Side-chain replacements in a nanobody directed at thioredoxin

The target was thioredoxin from the Bacteroidota/Chlorobiota group, a small protein of a family that reduces disulfide bonds.

Target sequence: MATSVNETYSEIINGTTPVLVDFSAEWCGPCKMMAPILKELHGMLGSAVRILKIDVDRNPKLAAQYNISGVPTLILFQSGKVLWRQSGVMPANQLVKVIKQHAVLAA

Starting nanobody sequence: QVQLVETGGGLVQAGGSLRLSCAASGNIGGITNFGWFRQAPGKQRELVAAIIGGVEIRYADSVKGRFTISRDNTKGSVYLQMNSLKPEDTAVYYCAALRLLTGGLSKRYWGRGTQVTVSS

Backbone model:
């Protein structure tokens, strides 16, 4: 169902639906490549995964918490746990494989 | 490995102008993007202007037509010309750089910042 605009970051990553977080920056060329990839991923998985984008320049404390040293960095969460992470650009078909391998998807 | 030093900040009356300079030194090979950010007290840091890949220039909507970013490639310096300054432009201004790494990864470097204060 629709995402609540009042949900906190913490509430989202602690939920049972897997969350892929894209840590990015507005002025980062490779980060721009992730936008169409994540749109494609959403088309493939729909509501089985939530996709968030966090601007590391606007959110330095959160970036520091996860030791984000480069952008883009992708982190997969489910039920408050980091299941997988990788820095750099990754295509949608590989992200589907990663999500299916590491997370429990709803039927 | 990359040092960024901002100069040119100060106090100016509304309607006035300032020019900020950023000197980049150290291992500057692979730097593809330069930018100016600002942070006012109690607010998030925001992008003001950027040169991306040496060809694309972006501005925050709030500064378009008033601010101009430029670069002297021979000196490795980046500038921000700030005209028609308003009290809401008051902030610490940071120079920043992006180095492109392998695998489509970018690393950010930050200067220490310079204070700009615009009085009404």
């Amino acid at each position: 169902m629709a995402t609540s605009v009042n949900e906190t970051y913490s509430e989202i990553i602690n939920g049972t639906t897997p969350v892929l977080v894209d840590f990015s920056a507005e002025w980062c060329g490779p980060c721009k490549m992730m936008a169409p990839i994540l749109k494609e991923l959403h088309g493939m998985l729909g509501s089985a995964v939530r996709i968030l984008k966090i601007d590391v320049d606007r959110n330095p404390k959160l970036a520091a918490q996860y030791n984000i040293s480069g952008v883009p960095t992708l982190i997969l969460f489910q039920s408050g746990k980091v299941l997988w992470r990788q820095s750099g650009v990754m295509p949608a078909n590989q992200l589907v494989k990663v999500i299916k391998q590491h997370a429990v998807l709803a039927a | 490995q990359v040092q960024l030093v901002e100069t040119g900040g100060g106090l100016v009356q509304a309607g006035g102008s300032l020019r900020l300079s950023c000197a980049a030194s150290g291992n500057i090979g692979g730097i593809t993007n330069f930018g100016w950010f600002r942070q006012a007290p109690g607010k998030q840091r925001e992008l003001v202007a950027a040169i991306i890949g040496g060809v694309e220039i972006r501005y925050a909507d709030s500064v378009k037509g008033r601010f101009t970013i430029s670069r002297d490639n021979t000196k490795g310096s980046v500038y921000l010309q700030m005209n028609s300054l308003k009290p809401e432009d008051t902030a610490v201004y940071y120079c920043a750089a992006l180095r492109l790494l392998t695998g489509g990864l970018s690393k950010r470097y930050w200067g220490r910042g310079t204070q700009v204060t615009v009085s009404s």

The site comprised the target's Trp27 to Met33 segment, a patch around Asp57, the Ile68 to Pro72 loop and Ser87 to Val89. Residues are numbered sequentially along each chain, without an antibody numbering scheme. In the starting design, binder Asn33, Phe37, Ala50, Ile52, Ala96 and Leu98 surrounded target Trp27, while CDR3 ran past target Val71 and Val89. The structures and binding effects described here, however plausible, were computed rather than measured. Each round modified the incumbent, the best design up to that point.

In round 1, the predicted verdict on N33M/R108L was greatly reduced binding. Binder Asn33 had rested against target Trp27 and hydrogen-bonded to its backbone, while binder Arg108 had contacted target Val56 and formed a salt bridge with Asp57. Neither new side chain could supply those polar interactions, but the variant could not be placed reliably on the target, and neither replacement could be singled out. The starting design was kept.

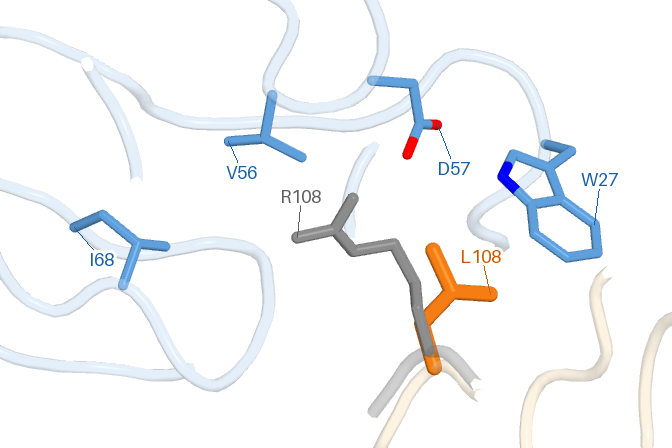
R108L overlaid on the earlier pose, with the old side chain gray, the new one orange and target Trp27, Val56, Asp57 and Ile68 blue. The close-ups each come from a single predicted structure, whose polar contacts are dashed; the text counts only contacts that most of the models share.

In round 2, the F34V/L98F/S106A variant was predicted to bind far less well than the incumbent. Binder Leu98 had lain against target Trp27 and Cys28, binder Ser106 had paired backbones with target Val71, and binder Phe34 had only grazed the site. A rigid phenylalanine at 98 may have crowded the tryptophan, although no dependable complex emerged to show this. The variant was dropped.

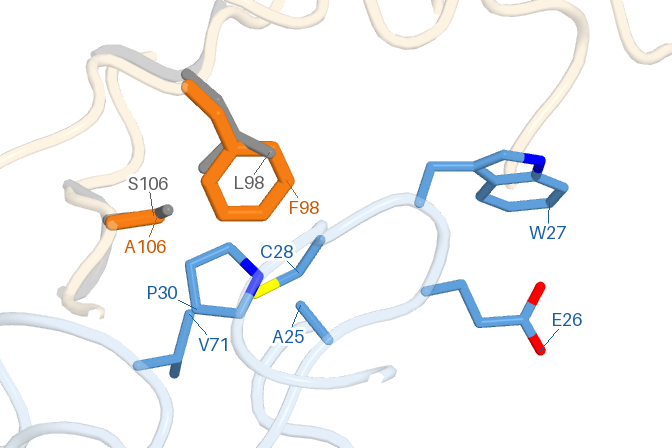
L98F/S106A with target Trp27, Cys28, Pro30 and Val71.

Round 3 introduced G104Y, which reinforced the modelled interaction. The binder's glycine had made only glancing contact with the target. The tyrosine packed against target Met33 and Val89 and formed a main-chain hydrogen bond with Val89, while neighbouring binder Leu105 gained contact with target Gly88. The ring probably covered nonpolar surface that glycine had left open, and may also have restrained the loop. This variant became the incumbent.

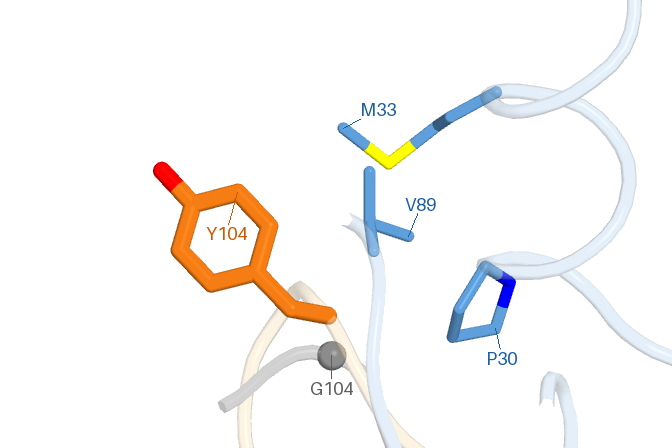
G104Y with target Pro30, Met33 and Val89.

In round 4, the computed consequence of K107R/R108T was strengthened binding. Binder Arg107 kept the lysine's contact with target Ser69 and added a hydrogen bond to its backbone. Binder Thr108 only brushed target Trp27 and Asp57, giving up the arginine's salt bridge to Asp57, packing with Val56 and Val71, and hydrogen bonds to Ile68 and Ser69. Elsewhere, binder Gln44 gained a hydrogen bond to target Asn59. Given those losses, the contacts did not readily explain the gain. Both replacements were carried forward.

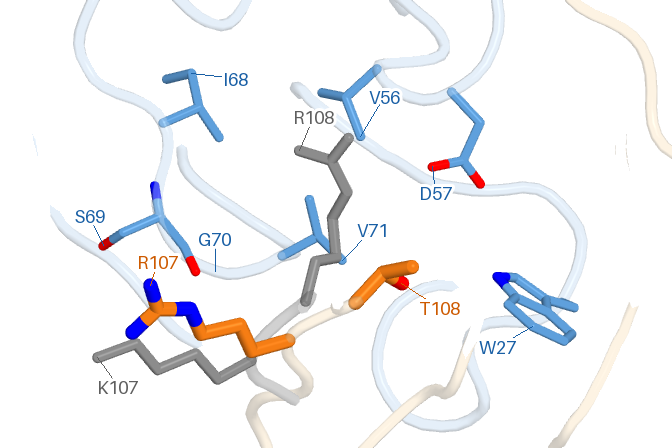
K107R/R108T with target Trp27, Val56, Asp57 and Ile68 to Val71.

In round 5, the predicted verdict on G103P/L105Y/S106Y was greatly improved binding. Binder Tyr105 retained the leucine's contacts with target Gly70, Val71, Ser87 and Gly88, reached Pro72 and hydrogen-bonded to the Gly70 backbone. Binder Tyr106 preserved the serine's main-chain bond to target Val71 and added packing against Cys28 and Pro30. Binder Pro103, like the glycine before it, merely skimmed target Pro30.

Elsewhere, binder Thr108 gained hydrogen bonds to the backbone of target Ser69, and binder Ile52 regained contact with target Trp27. Binder Gln44 and Arg107 lost their recently acquired hydrogen bonds, and binder Leu100 left target Pro30. The rings plausibly covered more of the site while proline stiffened the loop, but their contributions were not separated. All three replacements entered the incumbent.

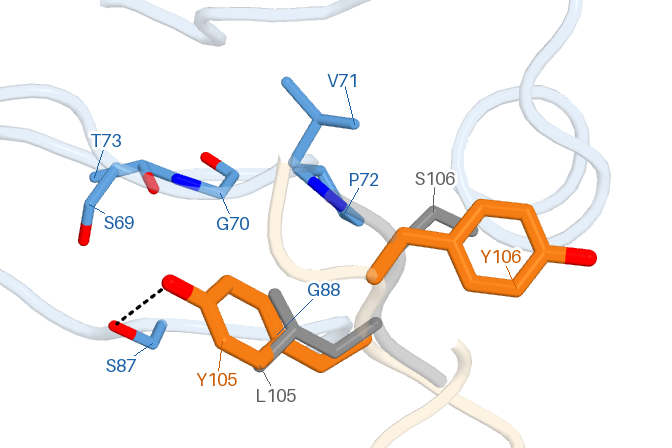
L105Y/S106Y with target Ser69 to Thr73, Ser87 and Gly88.

In round 6, the A97P variant fell far below the incumbent in predicted binding. Binder Ala97 had hardly touched target Trp27, yet the replacement left no credible bound arrangement. Proline lacks an amide hydrogen and restricts the main chain, so it may have distorted the base of CDR3 between binder Ala96 and Leu98, both of which met that tryptophan. Alanine was retained.

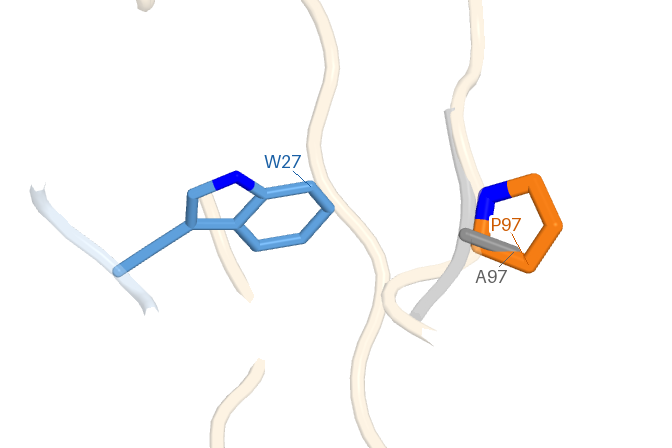
A97P overlaid on the earlier pose, with target Trp27.

Round 7 introduced R99K, which left the modelled interaction essentially undisturbed. Neither arginine nor lysine at this binder position made persistent contact with the target, and the exchange conserved the positive charge, which probably explained the tolerance. The incumbent kept Arg99.

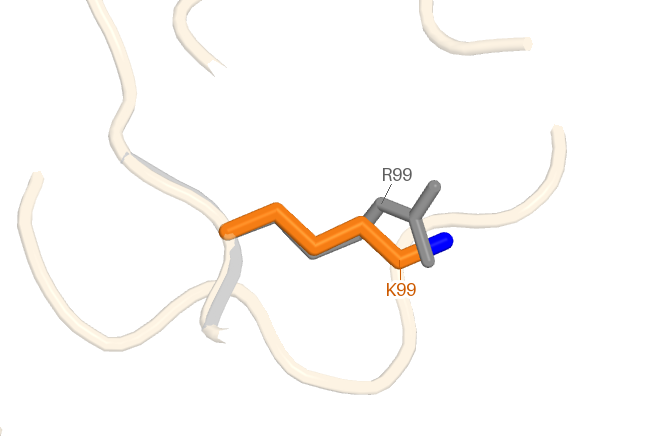
R99K, with no target residue near enough to be drawn.

In round 8, the computed consequence of L98V/Y104L/R107K was severely weakened binding. No reliable complex was obtained, and the incumbent stood. In the binder, valine shortened the side chain that had reached target Trp27 and Cys28, and leucine removed the ring lying on target Met33 and Val89. Lysine at 107 had contacted target Ser69 in earlier designs, making it perhaps the least likely cause.

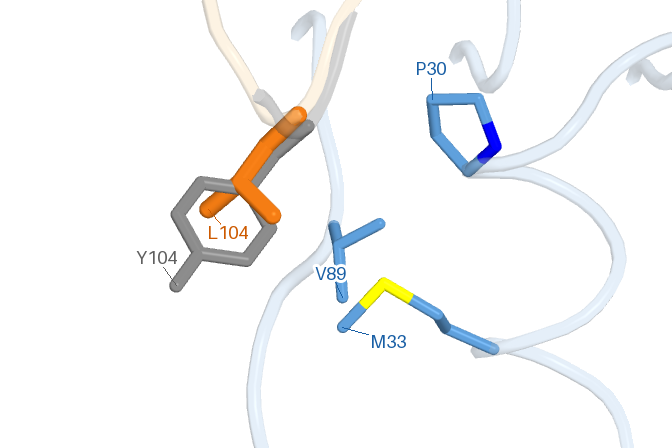
Y104L with target Pro30, Met33 and Val89.

In round 9, the predicted verdict on F34R/G35L/T108L was sharply reduced binding. Binder Arg34 lacked even the phenylalanine's marginal contact with target Trp27. Both new leucines packed against that tryptophan, and binder Leu108 kept the main-chain pairing with target Ser69 but lost the threonine's additional bond to it. Meanwhile, binder Asn33 and Ala50 lost their packing against target Trp27, and binder Arg45 lost its bond to the backbone of target Asp57. The added bulk appeared to displace existing contacts, and the variant was discarded.

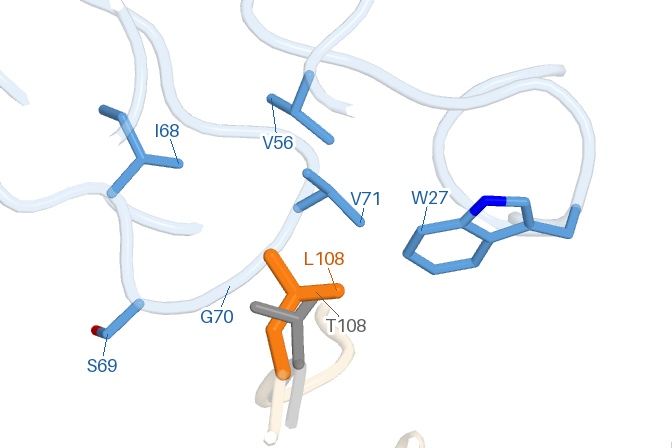
T108L with target Trp27, Val56 and Ile68 to Val71.

In round 10, the R107Y variant's expected binding trailed the incumbent's by a wide margin. Binder Arg107 had leaned on target Ser69, whereas the tyrosine variant had no well-defined placement. Since lysine had also made that contact, the position seemed to suit a flexible, positively charged side chain better than a rigid ring. Arginine stayed.

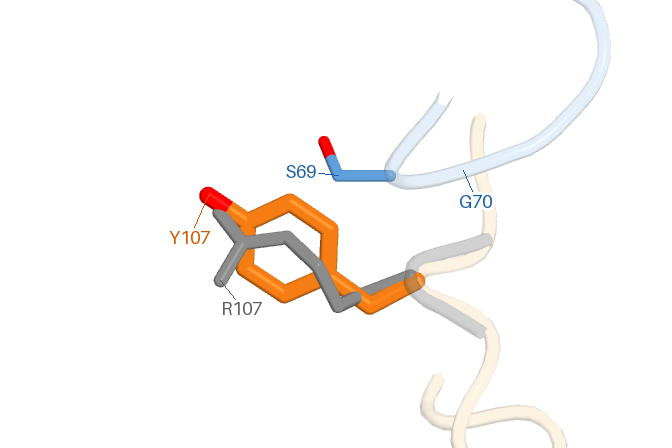
R107Y with target Ser69 and Gly70.

Round 11 introduced L98Y/Y104F/Y106K, which strongly undermined the modelled interaction. In the binder, these replacements enlarged the residue against target Trp27 and Cys28, removed the hydroxyl from the ring on target Met33 and Val89, and put a charge where a ring had covered target Cys28 and Pro30. Crowding or a poorly accommodated charge was plausible, but there was no trustworthy structure to confirm either. None was adopted.

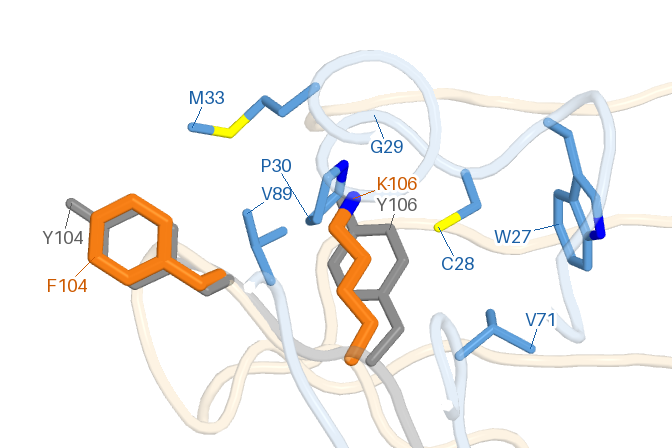
Y104F/Y106K with target Trp27 to Pro30, Met33, Val71 and Val89.

In round 12, the computed consequence of Y104L/Y105I was much weaker binding. The binder's tyrosines had together spanned target Met33, Gly70 to Pro72 and Ser87 to Val89. The variant's position on the target was uncertain, but the result suggested that hydrophobic character alone could not substitute for the breadth and hydrogen-bonding capacity of this pair. Both tyrosines were kept.

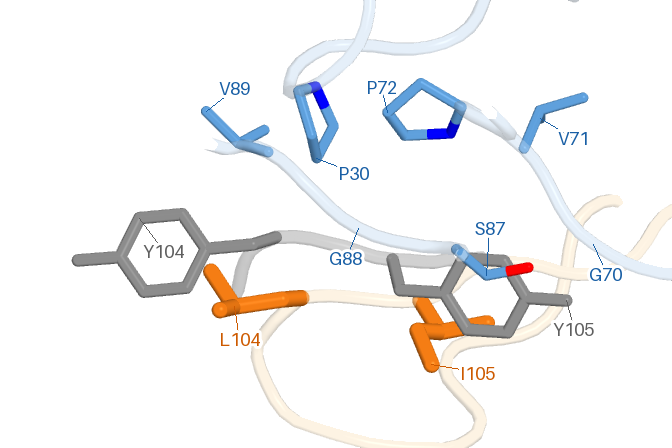
Y104L/Y105I with target Pro30, Gly70 to Pro72 and Ser87 to Val89.

In round 13, the predicted verdict on L98P/Y105M/Y106N was heavily reduced binding. The binder lost the leucine against target Trp27, the ring along target Gly70 to Pro72 and the ring over target Cys28 and Pro30. Proline may also have bent CDR3. With no convincing complex, these effects could not be disentangled, and the incumbent remained.

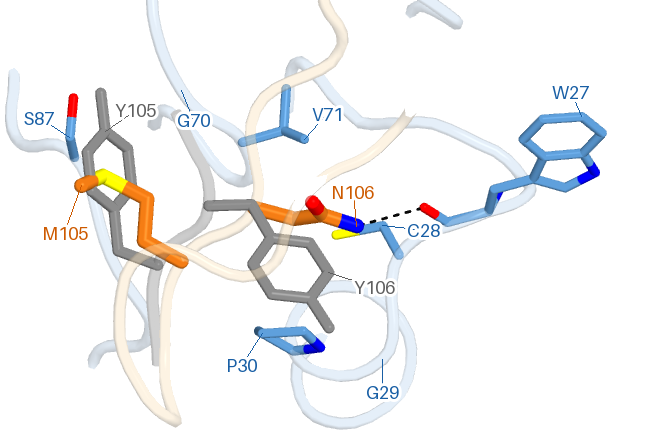
Y105M/Y106N with target Trp27 to Pro30, Gly70, Val71 and Ser87.

In round 14, the G35W/Y106N variant greatly underperformed the incumbent in predicted binding. It yielded no reliable binding geometry and was set aside. Binder Gly35 had sat at the edge of target Trp27, where an added indole may have lacked room, consistent with the apparent crowding in round 9. The small, polar asparagine was also unlikely to reproduce the packing of binder Tyr106 against target Cys28 and Pro30.

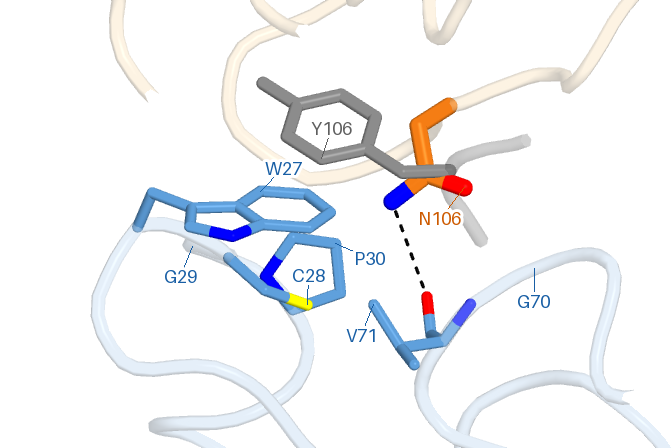
Y106N with target Trp27 to Pro30, Gly70 and Val71.

Round 15 introduced A97I/Y104H, which severely undermined the modelled interaction. Binder Ile97, like alanine, scarcely met target Trp27. Binder His104 still lay against target Met33 and Val89 but lacked the main-chain bond to Val89, and binder Thr108 lost contact with target Gly70. CDR3 may have shifted, although these modest changes did not fully account for so large a decline. The incumbent was unchanged.

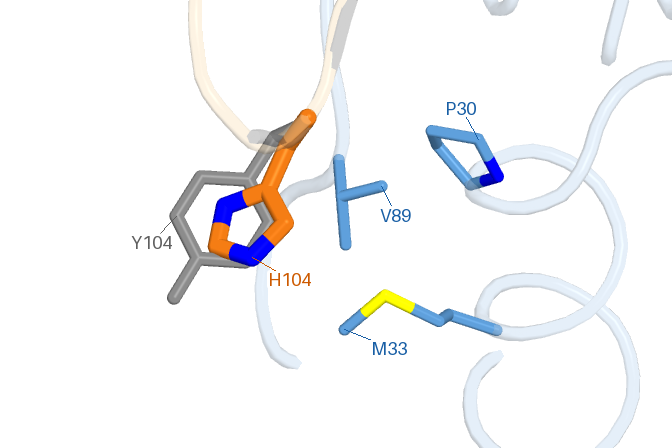
Y104H with target Pro30, Met33 and Val89.

In round 16, the computed consequence of P103W/Y105D/Y106V was greatly weakened binding. The variant could not be positioned with confidence and was rejected. Binder Asp105 would have brought a charge to the uncharged surface around target Gly70 and Pro72, and binder Val106 offered less reach toward target Cys28 and Pro30. Replacing binder Pro103, which had little target contact, may also have altered the loop's shape.

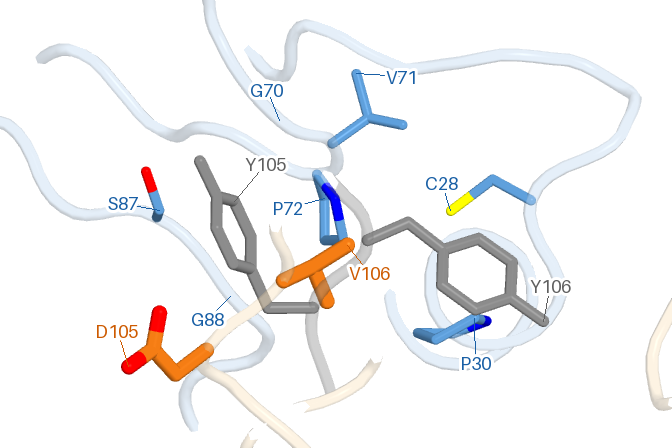
Y105D/Y106V with target Cys28, Pro30, Gly70 to Pro72, Ser87 and Gly88.

In round 17, the predicted verdict on F34L/L98F/Y106L was much poorer binding. Binder Leu34 made no lasting target contact, and binder Phe98 met target Trp27 but no longer Cys28. Binder Leu106 kept the main-chain bond to target Val71 and contact with Cys28, but exchanged Pro30 for Trp27. Binder Leu100 returned to target Pro30, and binder Gln44 gained a hydrogen bond to target Arg58. However, binder Asn33 lost its hold on target Trp27, as did binder Arg45 on target Asp57. As in round 9, repacking around the tryptophan seemed to cost established contacts, and the variant was not kept.

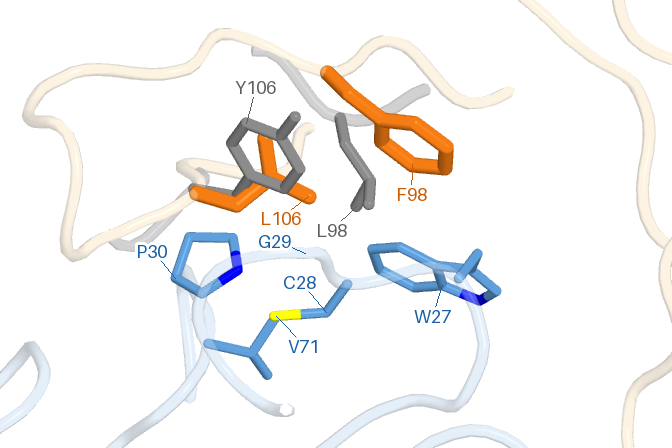
L98F/Y106L with target Trp27 to Pro30 and Val71.

The best design overall was the incumbent from round 5, carrying G103P/G104Y/L105Y/S106Y/K107R/R108T. Its interface was modelled with confidence, and it was predicted to bind far better than the starting nanobody.

Final sequence: QVQLVETGGGLVQAGGSLRLSCAASGNIGGITNFGWFRQAPGKQRELVAAIIGGVEIRYADSVKGRFTISRDNTKGSVYLQMNSLKPEDTAVYYCAALRLLTPYYYRTYWGRGTQVTVSS

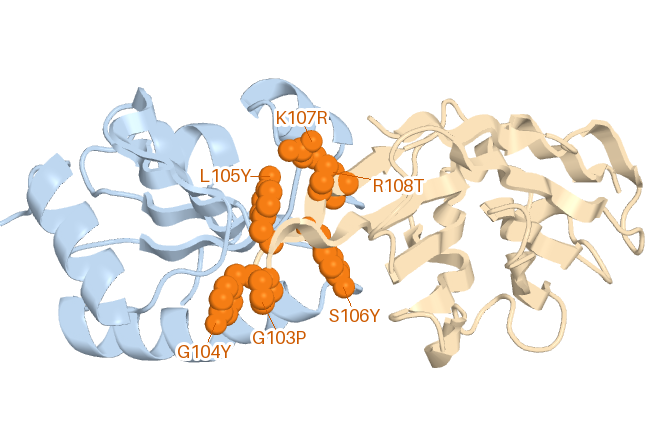
The whole final complex, with the target pale blue, the binder pale orange and side chains that differ from the start as orange spheres.

Against this target, the predictions favored tyrosines at binder positions 104 to 106. The first covered target Met33 and Val89, the second lay across target Gly70 to Pro72, Ser87 and Gly88, and the third covered target Cys28 and Pro30. Main-chain hydrogen bonds to target Ser69, Val71 and Val89 accompanied this packing. The preferred flanking residues on the binder were Pro103, a flexible, positive Arg107 and a small, polar Thr108, although each was introduced only in combination.

The predictions also favored preserving the binder's pocket for target Trp27, formed by polar Asn33 and nonpolar Phe37, Ala50, Ile52, Ala96 and Leu98, along with the framework contacts of binder Arg45 and Trp110 with target Asp57. The clearest binder replacements to avoid were proline at 97 and tyrosine at 107, each tested alone. On the less direct evidence of combined replacements, the predictions also disfavored adding bulk at Gly35, replacing Phe34 or Leu98, and giving up any of the tyrosines at 104 to 106.